# A minibinder for a Parcubacteria DUF4258 domain-containing protein

The binder covers a surface of this Parcubacteria group DUF4258 domain-containing protein formed by its N-terminal loop, a nearby helix bearing hydrophobic and basic side chains, and a glutamate-rich helix near its C-terminus.

Target sequence: MQFKFPKNDAKYYWTNHVGRKMMFYGLSADRIKRVMRSPTRSEKGVAEGTIAVMQPVRLTSFAQGKPAWKEEIWVMYQAPSKRGKGRKIIITAWRYPGISPVRDEIPIPADILEELKREGIINNLG

Starting binder sequence: GPLTKDELSARLVFLMRKFMRGAPSAEAIQMVNEVFDAYFVGKDPREAYRILEKYRDRLPEYRKQIEEMMEVLKQAIELQ

A model of the two together, with the target as the first chain:
Amino acid sequence: MQFKFPKNDAKYYWTNHVGRKMMFYGLSADRIKRVMRSPTRSEKGVAEGTIAVMQPVRLTSFAQGKPAWKEEIWVMYQAPSKRGKGRKIIITAWRYPGISPVRDEIPIPADILEELKREGIINNLG
Amino acid sequence: GPLTKDELSARLVFLMRKFMRGAPSAEAIQMVNEVFDAYFVGKDPREAYRILEKYRDRLPEYRKQIEEMMEVLKQAIELQ
């Protein structure tokens, strides 16, 4: 296994936080980029101006048109400003076991939420 | 024989994942984050080693795991 912290470029800024989650969950930069380019779900993130996106992995067969899977990859990022300036800021990523329910709240792990609060990326939720 | 840089980095990732799966204390999680930032972001195995030395004294309950990571970093320093 060869983990390398991804290089920032004109399109993507990789935070230390997402780097640590990439190491922990075994997520490559190419995989994270694919989730952002072709998400199955796109939701508001937990911080203002952020987007949380998902692709399923380990798809299972369903007859009759309803997909199922054994895992999801989630990525939360801040989109560039409206005039196209700036980069996507990749804030965090995680794996969710199974099929997450479609609800108002994204299935962000509690430890990630706590880390983002401590780092000042999101406000405390009161 | 001695491990390559990539093998040492893979060994460090293995140890850090194992440590985190043990649900360590909040201070120990902070240690792992600081080591990650020094080694993988800062590319500074000497700083990562110094961080572990500091935490080894503060977190005696994790000394064995900390020393395992320190041994990997000692070898990484020798390759510089």

All structures and binding effects here are model predictions, and experiments might show otherwise. Residues belong to the binder unless marked as the target's.

## Step 1: I29->T, N33->F

On helix 2, I29 grazes target E115 and N33 rests against target R20. For this variant, predicted affinity declines sharply. No reliable binding arrangement emerges, so contacts cannot apportion blame, though threonine may destabilize the helix.

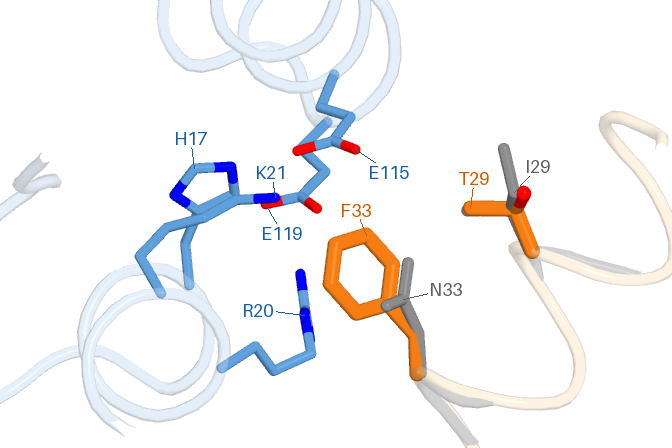
N33->F and I29->T overlaid on the earlier pose near target R20 and E115, with old side chains gray, new ones orange and target residues blue. Dashes in these pictures mark polar contacts in a single prediction; the description keeps to bonds found in a majority of the models.

## Step 2: A10->R, M16->R, V41->M

A10 brushes target M1, M16 lies against target M23, and V41 meets target F5 and N16. Under these substitutions, modelled binding is much worse. The binder's placement is uncertain; arginine at 16 plausibly puts a charge into a hydrophobic contact.

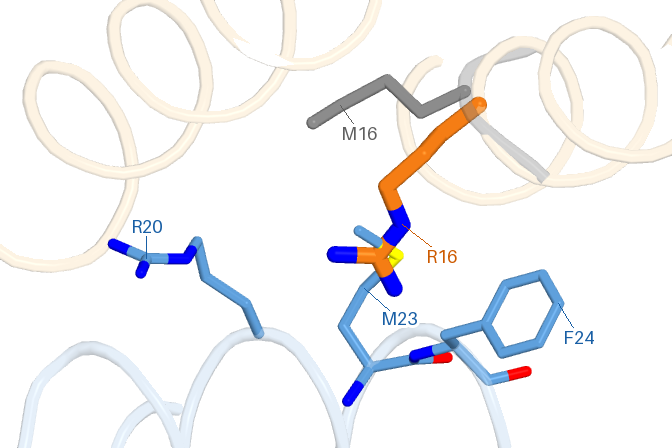
M16->R overlaid on the earlier pose, with target R20, M23 and F24.

## Step 3: M20->F, V41->M

M20 on helix 1 touches target F24, while V41 on helix 2 sits against target F5 and N16. The pair is expected to weaken the complex greatly. New contacts are unresolved, but either larger side chain could crowd its site.

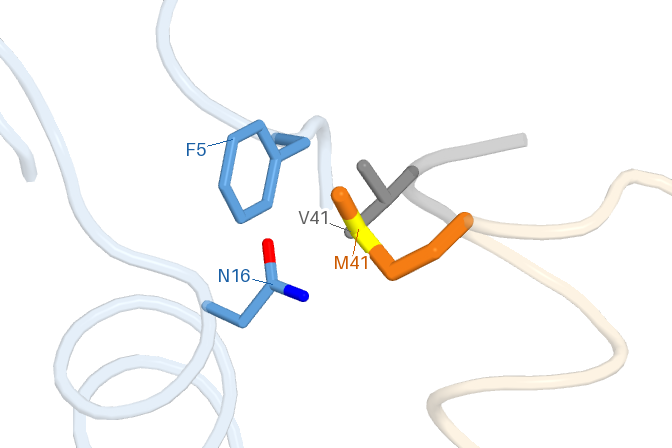
V41->M beside target F5 and N16.

## Step 4: I29->N, D37->E

I29 lightly contacts target E115. D37 nestles against target N16, hydrogen-bonds to it and forms a salt bridge with target R20. Prediction places this variant far below the running best.

N29 gains a hydrogen bond to target E115. E37 keeps the hydrogen bond to target N16 but loses the packing and the salt bridge, suggesting that glutamate's extra methylene misplaces the charge.

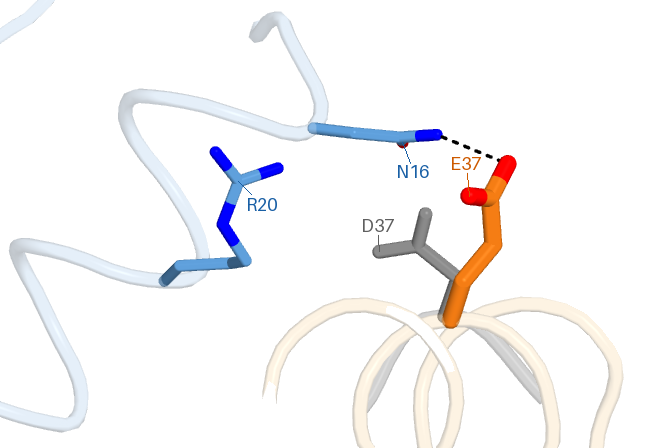
D37->E beside target N16 and R20.

## Step 5: D6->N, V13->I, F40->R

D6 touches target Q2 and pairs with the charge of target K4; V13 meets target M23, and F40 meets target F3. For this combination, computed affinity falls steeply. No dependable complex is found, perhaps because a salt bridge and an aromatic contact are removed together.

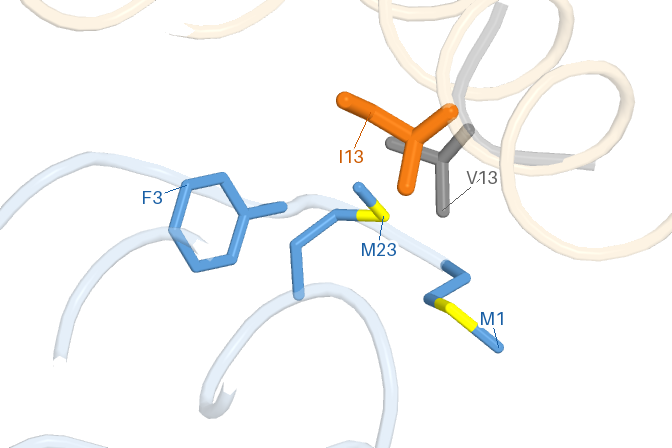
V13->I overlaid on the earlier pose, with target M1, F3 and M23.

## Step 6: R17->P, R21->Y

R17 lies along target M23 and hydrogen-bonds to the backbone of target M23 and F24, while R21 skims target F24. With both replaced, predicted binding is far worse. The interface is undefined. Proline cannot donate those hydrogen bonds and probably distorts helix 1.

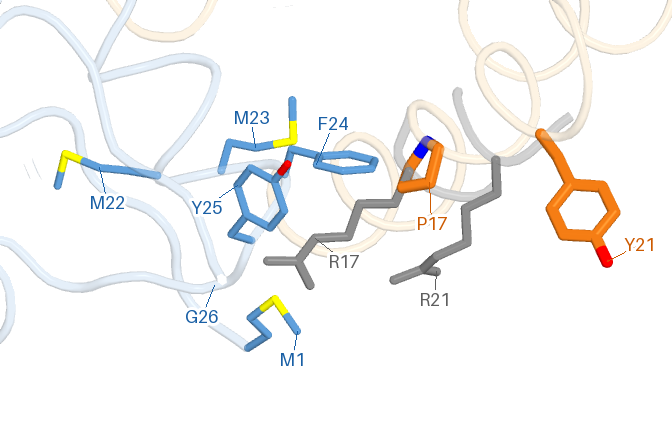
R17->P and R21->Y superimposed on the earlier pose, near target M23 and F24.

## Step 7: Q30->Y, N33->R, F36->R

Q30 just reaches target R118, and N33 contacts target R20. F36 sits among target F3, F5, G19, R20 and M23. These substitutions are expected to weaken the complex severely. The binder has no clear placement; the new arginines may repel target R20 while leaving a hydrophobic site poorly filled.

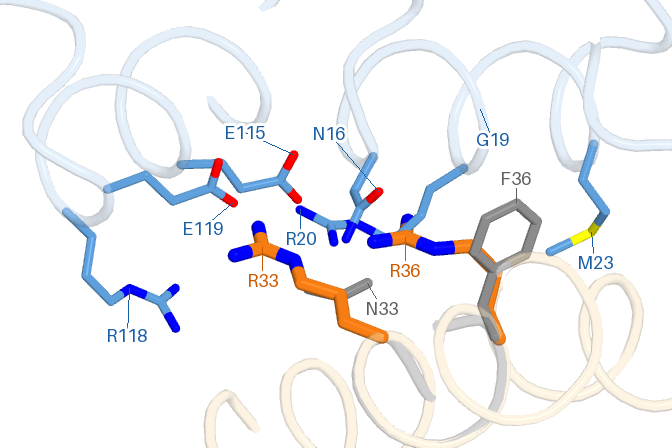
F36->R and N33->R overlaid on the earlier pose, near target G19, R20 and M23.

## Step 8: A23->S, N33->F

A23, in a loop, has no lasting target contact, and N33 leans on target R20. The variant's computed standing is far below the running best. There are no trustworthy contacts to explain this, although serine might alter the loop joining the binding helices.

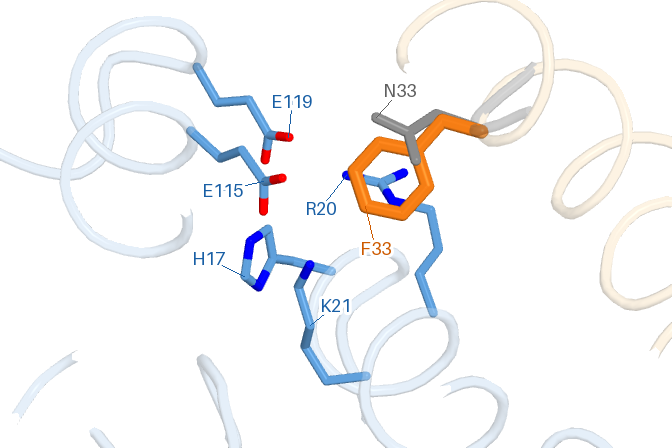
N33->F superimposed on the earlier pose, with target R20, K21 and E115.

## Step 9: R17->D, I29->L, V41->A

R17 bonds to the target backbone at M23 and F24, I29 grazes target E115, and V41 touches target F5 and N16. For this variant, predicted affinity drops heavily. Its geometry is uncertain, but aspartate is unlikely to replace arginine's hydrogen bonds, and alanine offers less packing surface.

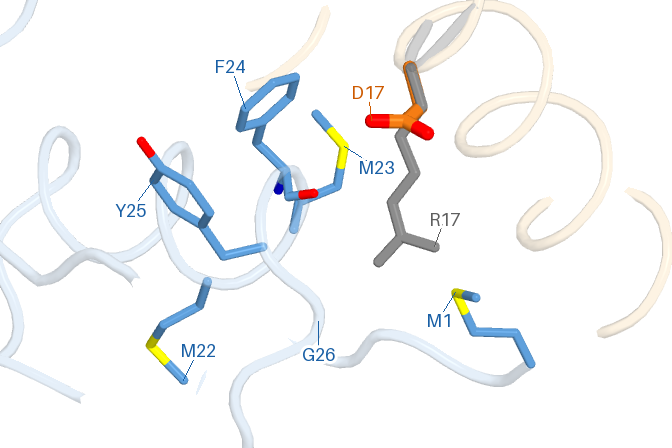
R17->D overlaid on the earlier pose, near target M23, F24 and G26.

## Step 10: V13->M, R17->V, F36->Y

V13, R17 and F36 all contact target M23, with F36 also reaching target F3 and F5. Under these substitutions, modelled binding is much poorer. No convincing arrangement appears. Valine's inability to donate side-chain hydrogen bonds, or burial of the tyrosine hydroxyl, could contribute.

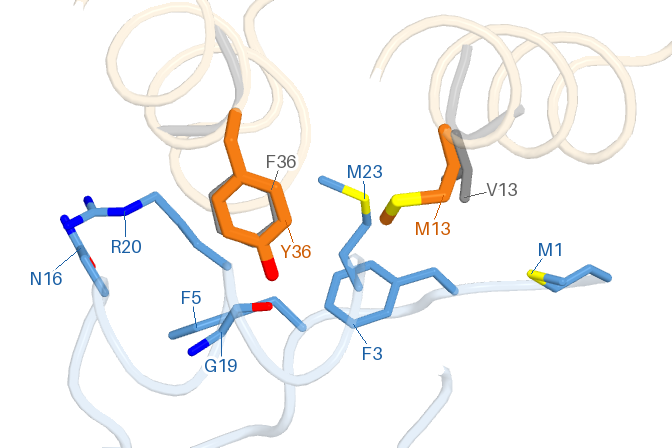
F36->Y and V13->M superimposed on the earlier pose, among target F3, F5 and M23.

## Step 11: A10->E, D37->E

A10 has marginal contact with target M1, and D37 links target N16 and R20. The two glutamates are expected to weaken the complex greatly. Contacts cannot be assigned, but the result fits step 4's suggestion that side-chain length matters at 37.

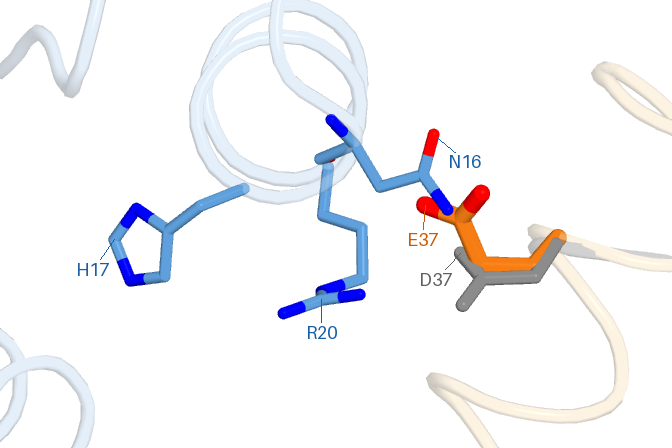
D37->E overlaid on the earlier pose, with target N16, H17 and R20.

## Step 12: K5->E, M20->A, A26->K

M20 rests on target F24; K5 on helix 1 and A26 on helix 2 make no persistent target contact. Prediction places the variant above the running best, and all three substitutions carry forward.

K26 forms a salt bridge with target E114, though it also approaches the like charge of target R118. A20 still touches target F24, and E5 stays off the interface. Elsewhere, V13 gains contact with target F3, and R21 settles against target F24 and bonds to its backbone. R17 loses its packing against target M23, and D37 its hydrogen bond to target N16. The new salt bridge may drive the gain, but its effect is not isolated.

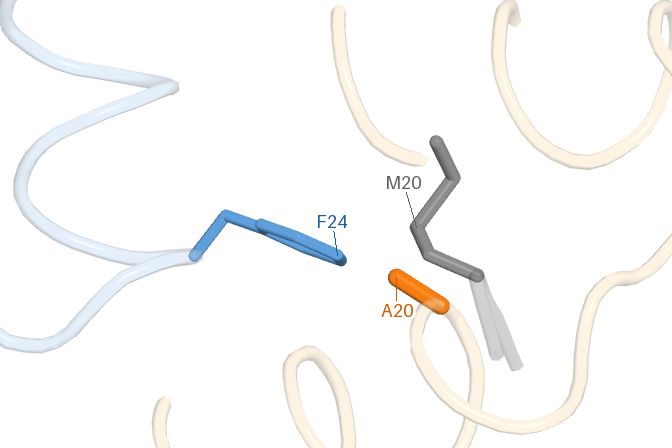
M20->A beside target F24.

## Step 13: V13->M, R17->N, V41->T

V13 now touches target F3, R17 bonds to the backbone of target M23, and V41 meets target F5 and N16. For this variant, computed affinity declines sharply. The binding mode is unclear; asparagine may be too short to reach the backbone, and threonine too polar beside target F5.

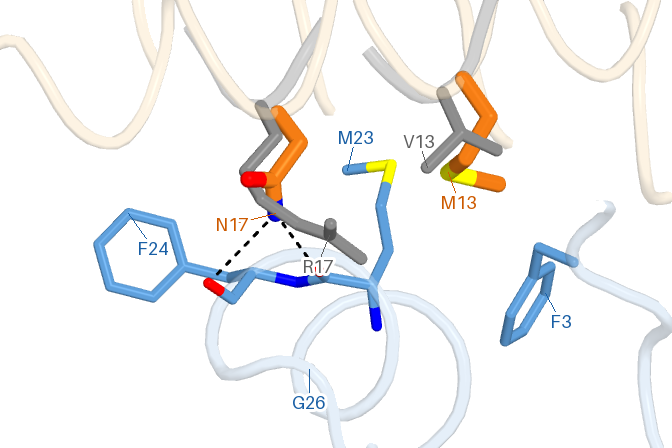
R17->N and V13->M near target F3, M23 and F24.

## Step 14: R17->F, R21->W, F36->I

R17 and R21 hydrogen-bond to the target backbone at M23 and F24 respectively, while F36 sits between the target's N-terminal loop and helix. With these replaced, predicted binding is far worse. No reliable complex results, possibly because both arginine bonds go and isoleucine fills less space than phenylalanine.

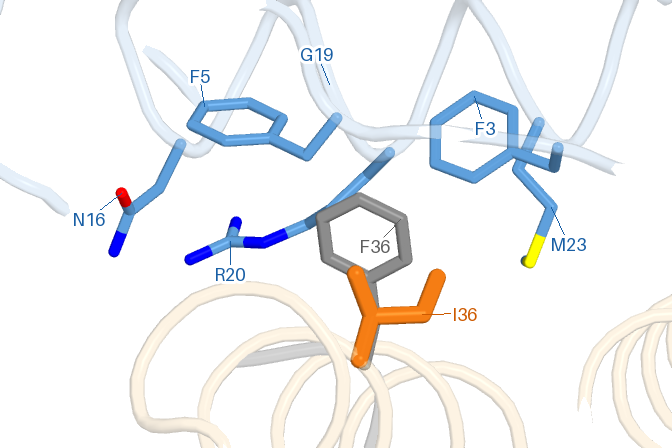
F36->I overlaid on the earlier pose, among target F3, F5, R20 and M23.

## Step 15: R17->M, D37->Y

R17 holds the backbone of target M23, and D37 touches target N16 while pairing with target R20. This change is expected to weaken the complex severely. New contacts are uncertain, but losing polar anchors on both helices is a likely cause.

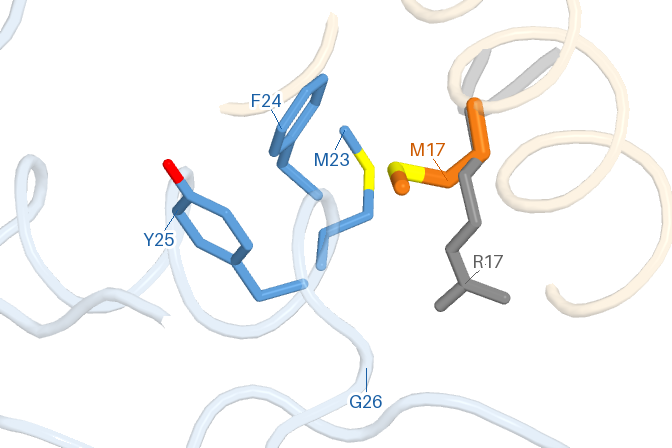
R17->M superimposed on the earlier pose, near target M23 and F24.

## Step 16: T4->S, N33->F

T4 lies in a loop without sustained target contact, and N33 rests against target R20. Modelling ranks the pair above the running best, so both carry forward.

F33 lies against target R20 and E115, while S4 stays off the interface. D37 regains its hydrogen bond to target N16, and V13 loses contact with target F3. The ring plausibly covers the aliphatic stems of the charged target residues. The same substitution appears in the losses of steps 1 and 8, so its partners or the background inherited from step 12 probably matter.

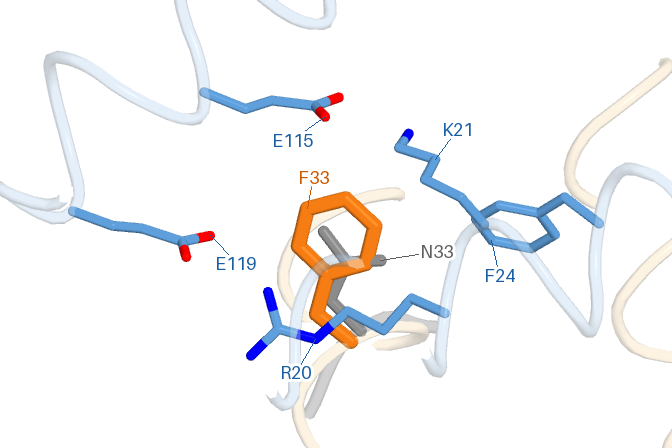
N33->F beside target R20, K21 and E115.

## Step 17: A20->M, V72->I

A20 touches target F24, whereas V72 on helix 4 has no regular target contact. For this variant, predicted affinity improves, and both substitutions are kept.

The restored M20 also contacts target F24, and R17 again lies along target M23. I72 remains off the interface. Flexible methionine may cover the target's ring more fully than alanine, although an effect of I72 on the binder's fold cannot be excluded.

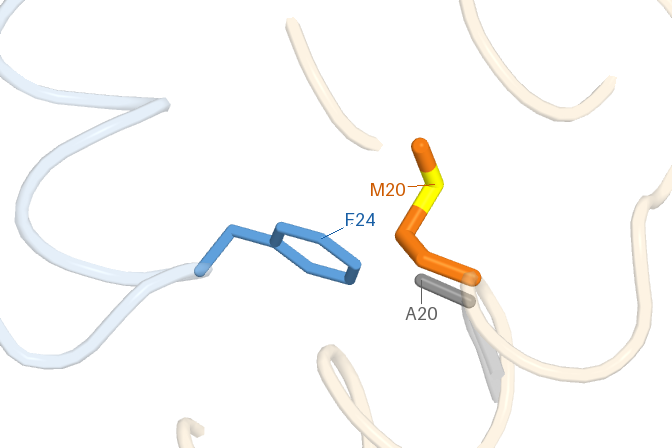
A20->M beside target F24.

## Step 18: F33->L, F40->I

F33 spans target R20 and E115, and F40 meets target F3. Under these substitutions, modelled binding is much worse. The binder cannot be placed reliably. Both replacements are hydrophobic, which suggests that ring size or shape matters at one or both positions.

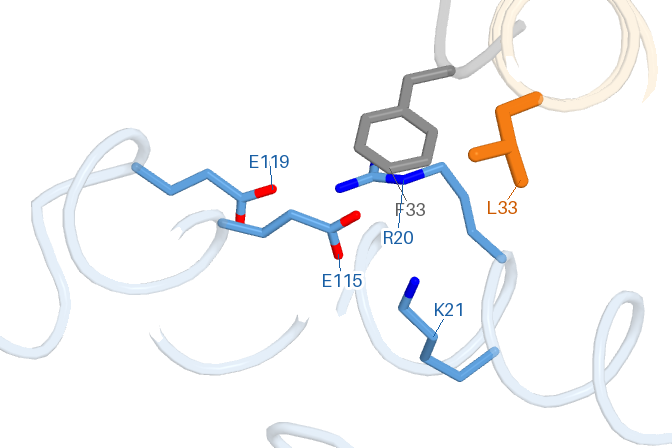
F33->L near target R20 and E115.

## Step 19: A10->M, R17->S, D37->Y

A10 now lacks a stable target contact, R17 engages target M23, and D37 bridges target N16 and R20. The combination is expected to weaken the complex greatly. Its interface is unresolved; serine probably falls short of the target backbone, and tyrosine lacks the charge for a salt bridge.

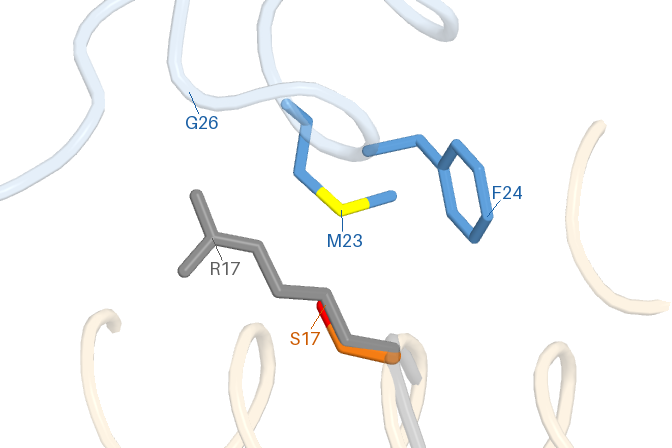
R17->S overlaid on the earlier pose, near target M23, F24 and G26.

## The final design

The best design comes from step 17 and carries T4->S, K5->E, A26->K, N33->F and V72->I, with methionine back at 20. It is predicted to bind far better than the start, through a confidently modelled interface.

Final binder sequence: GPLSEDELSARLVFLMRKFMRGAPSKEAIQMVFEVFDAYFVGKDPREAYRILEKYRDRLPEYRKQIEEMMEILKQAIELQ

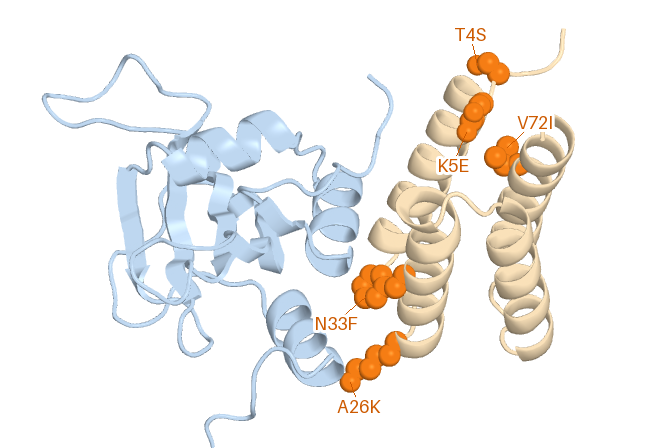
The final complex, with the target pale blue, the binder pale orange and side chains that differ from the start as orange spheres.

## What this target wants

The predictions favor a hydrophobic center: F36 between the target's loop and helix, F40 and V41 against target F3 and F5, V13 and M16 against target M23, and methionine at 20 against target F24, where alanine is also tolerated.

Around it, they favor polar groups with suitable reach: a long donor at 17 for the backbone of target M23, a short acid at 37 for target N16 and R20, and D6 opposite target K4. K26 and, in this background, F33 extend the interface to target E114 and E115.

Because substitutions come in groups, individual penalties remain inferences. Still, the predictions argue against putting charge in the hydrophobic center, replacing R17 or V41, lengthening D37, or trading the interface phenylalanines for smaller aliphatic side chains.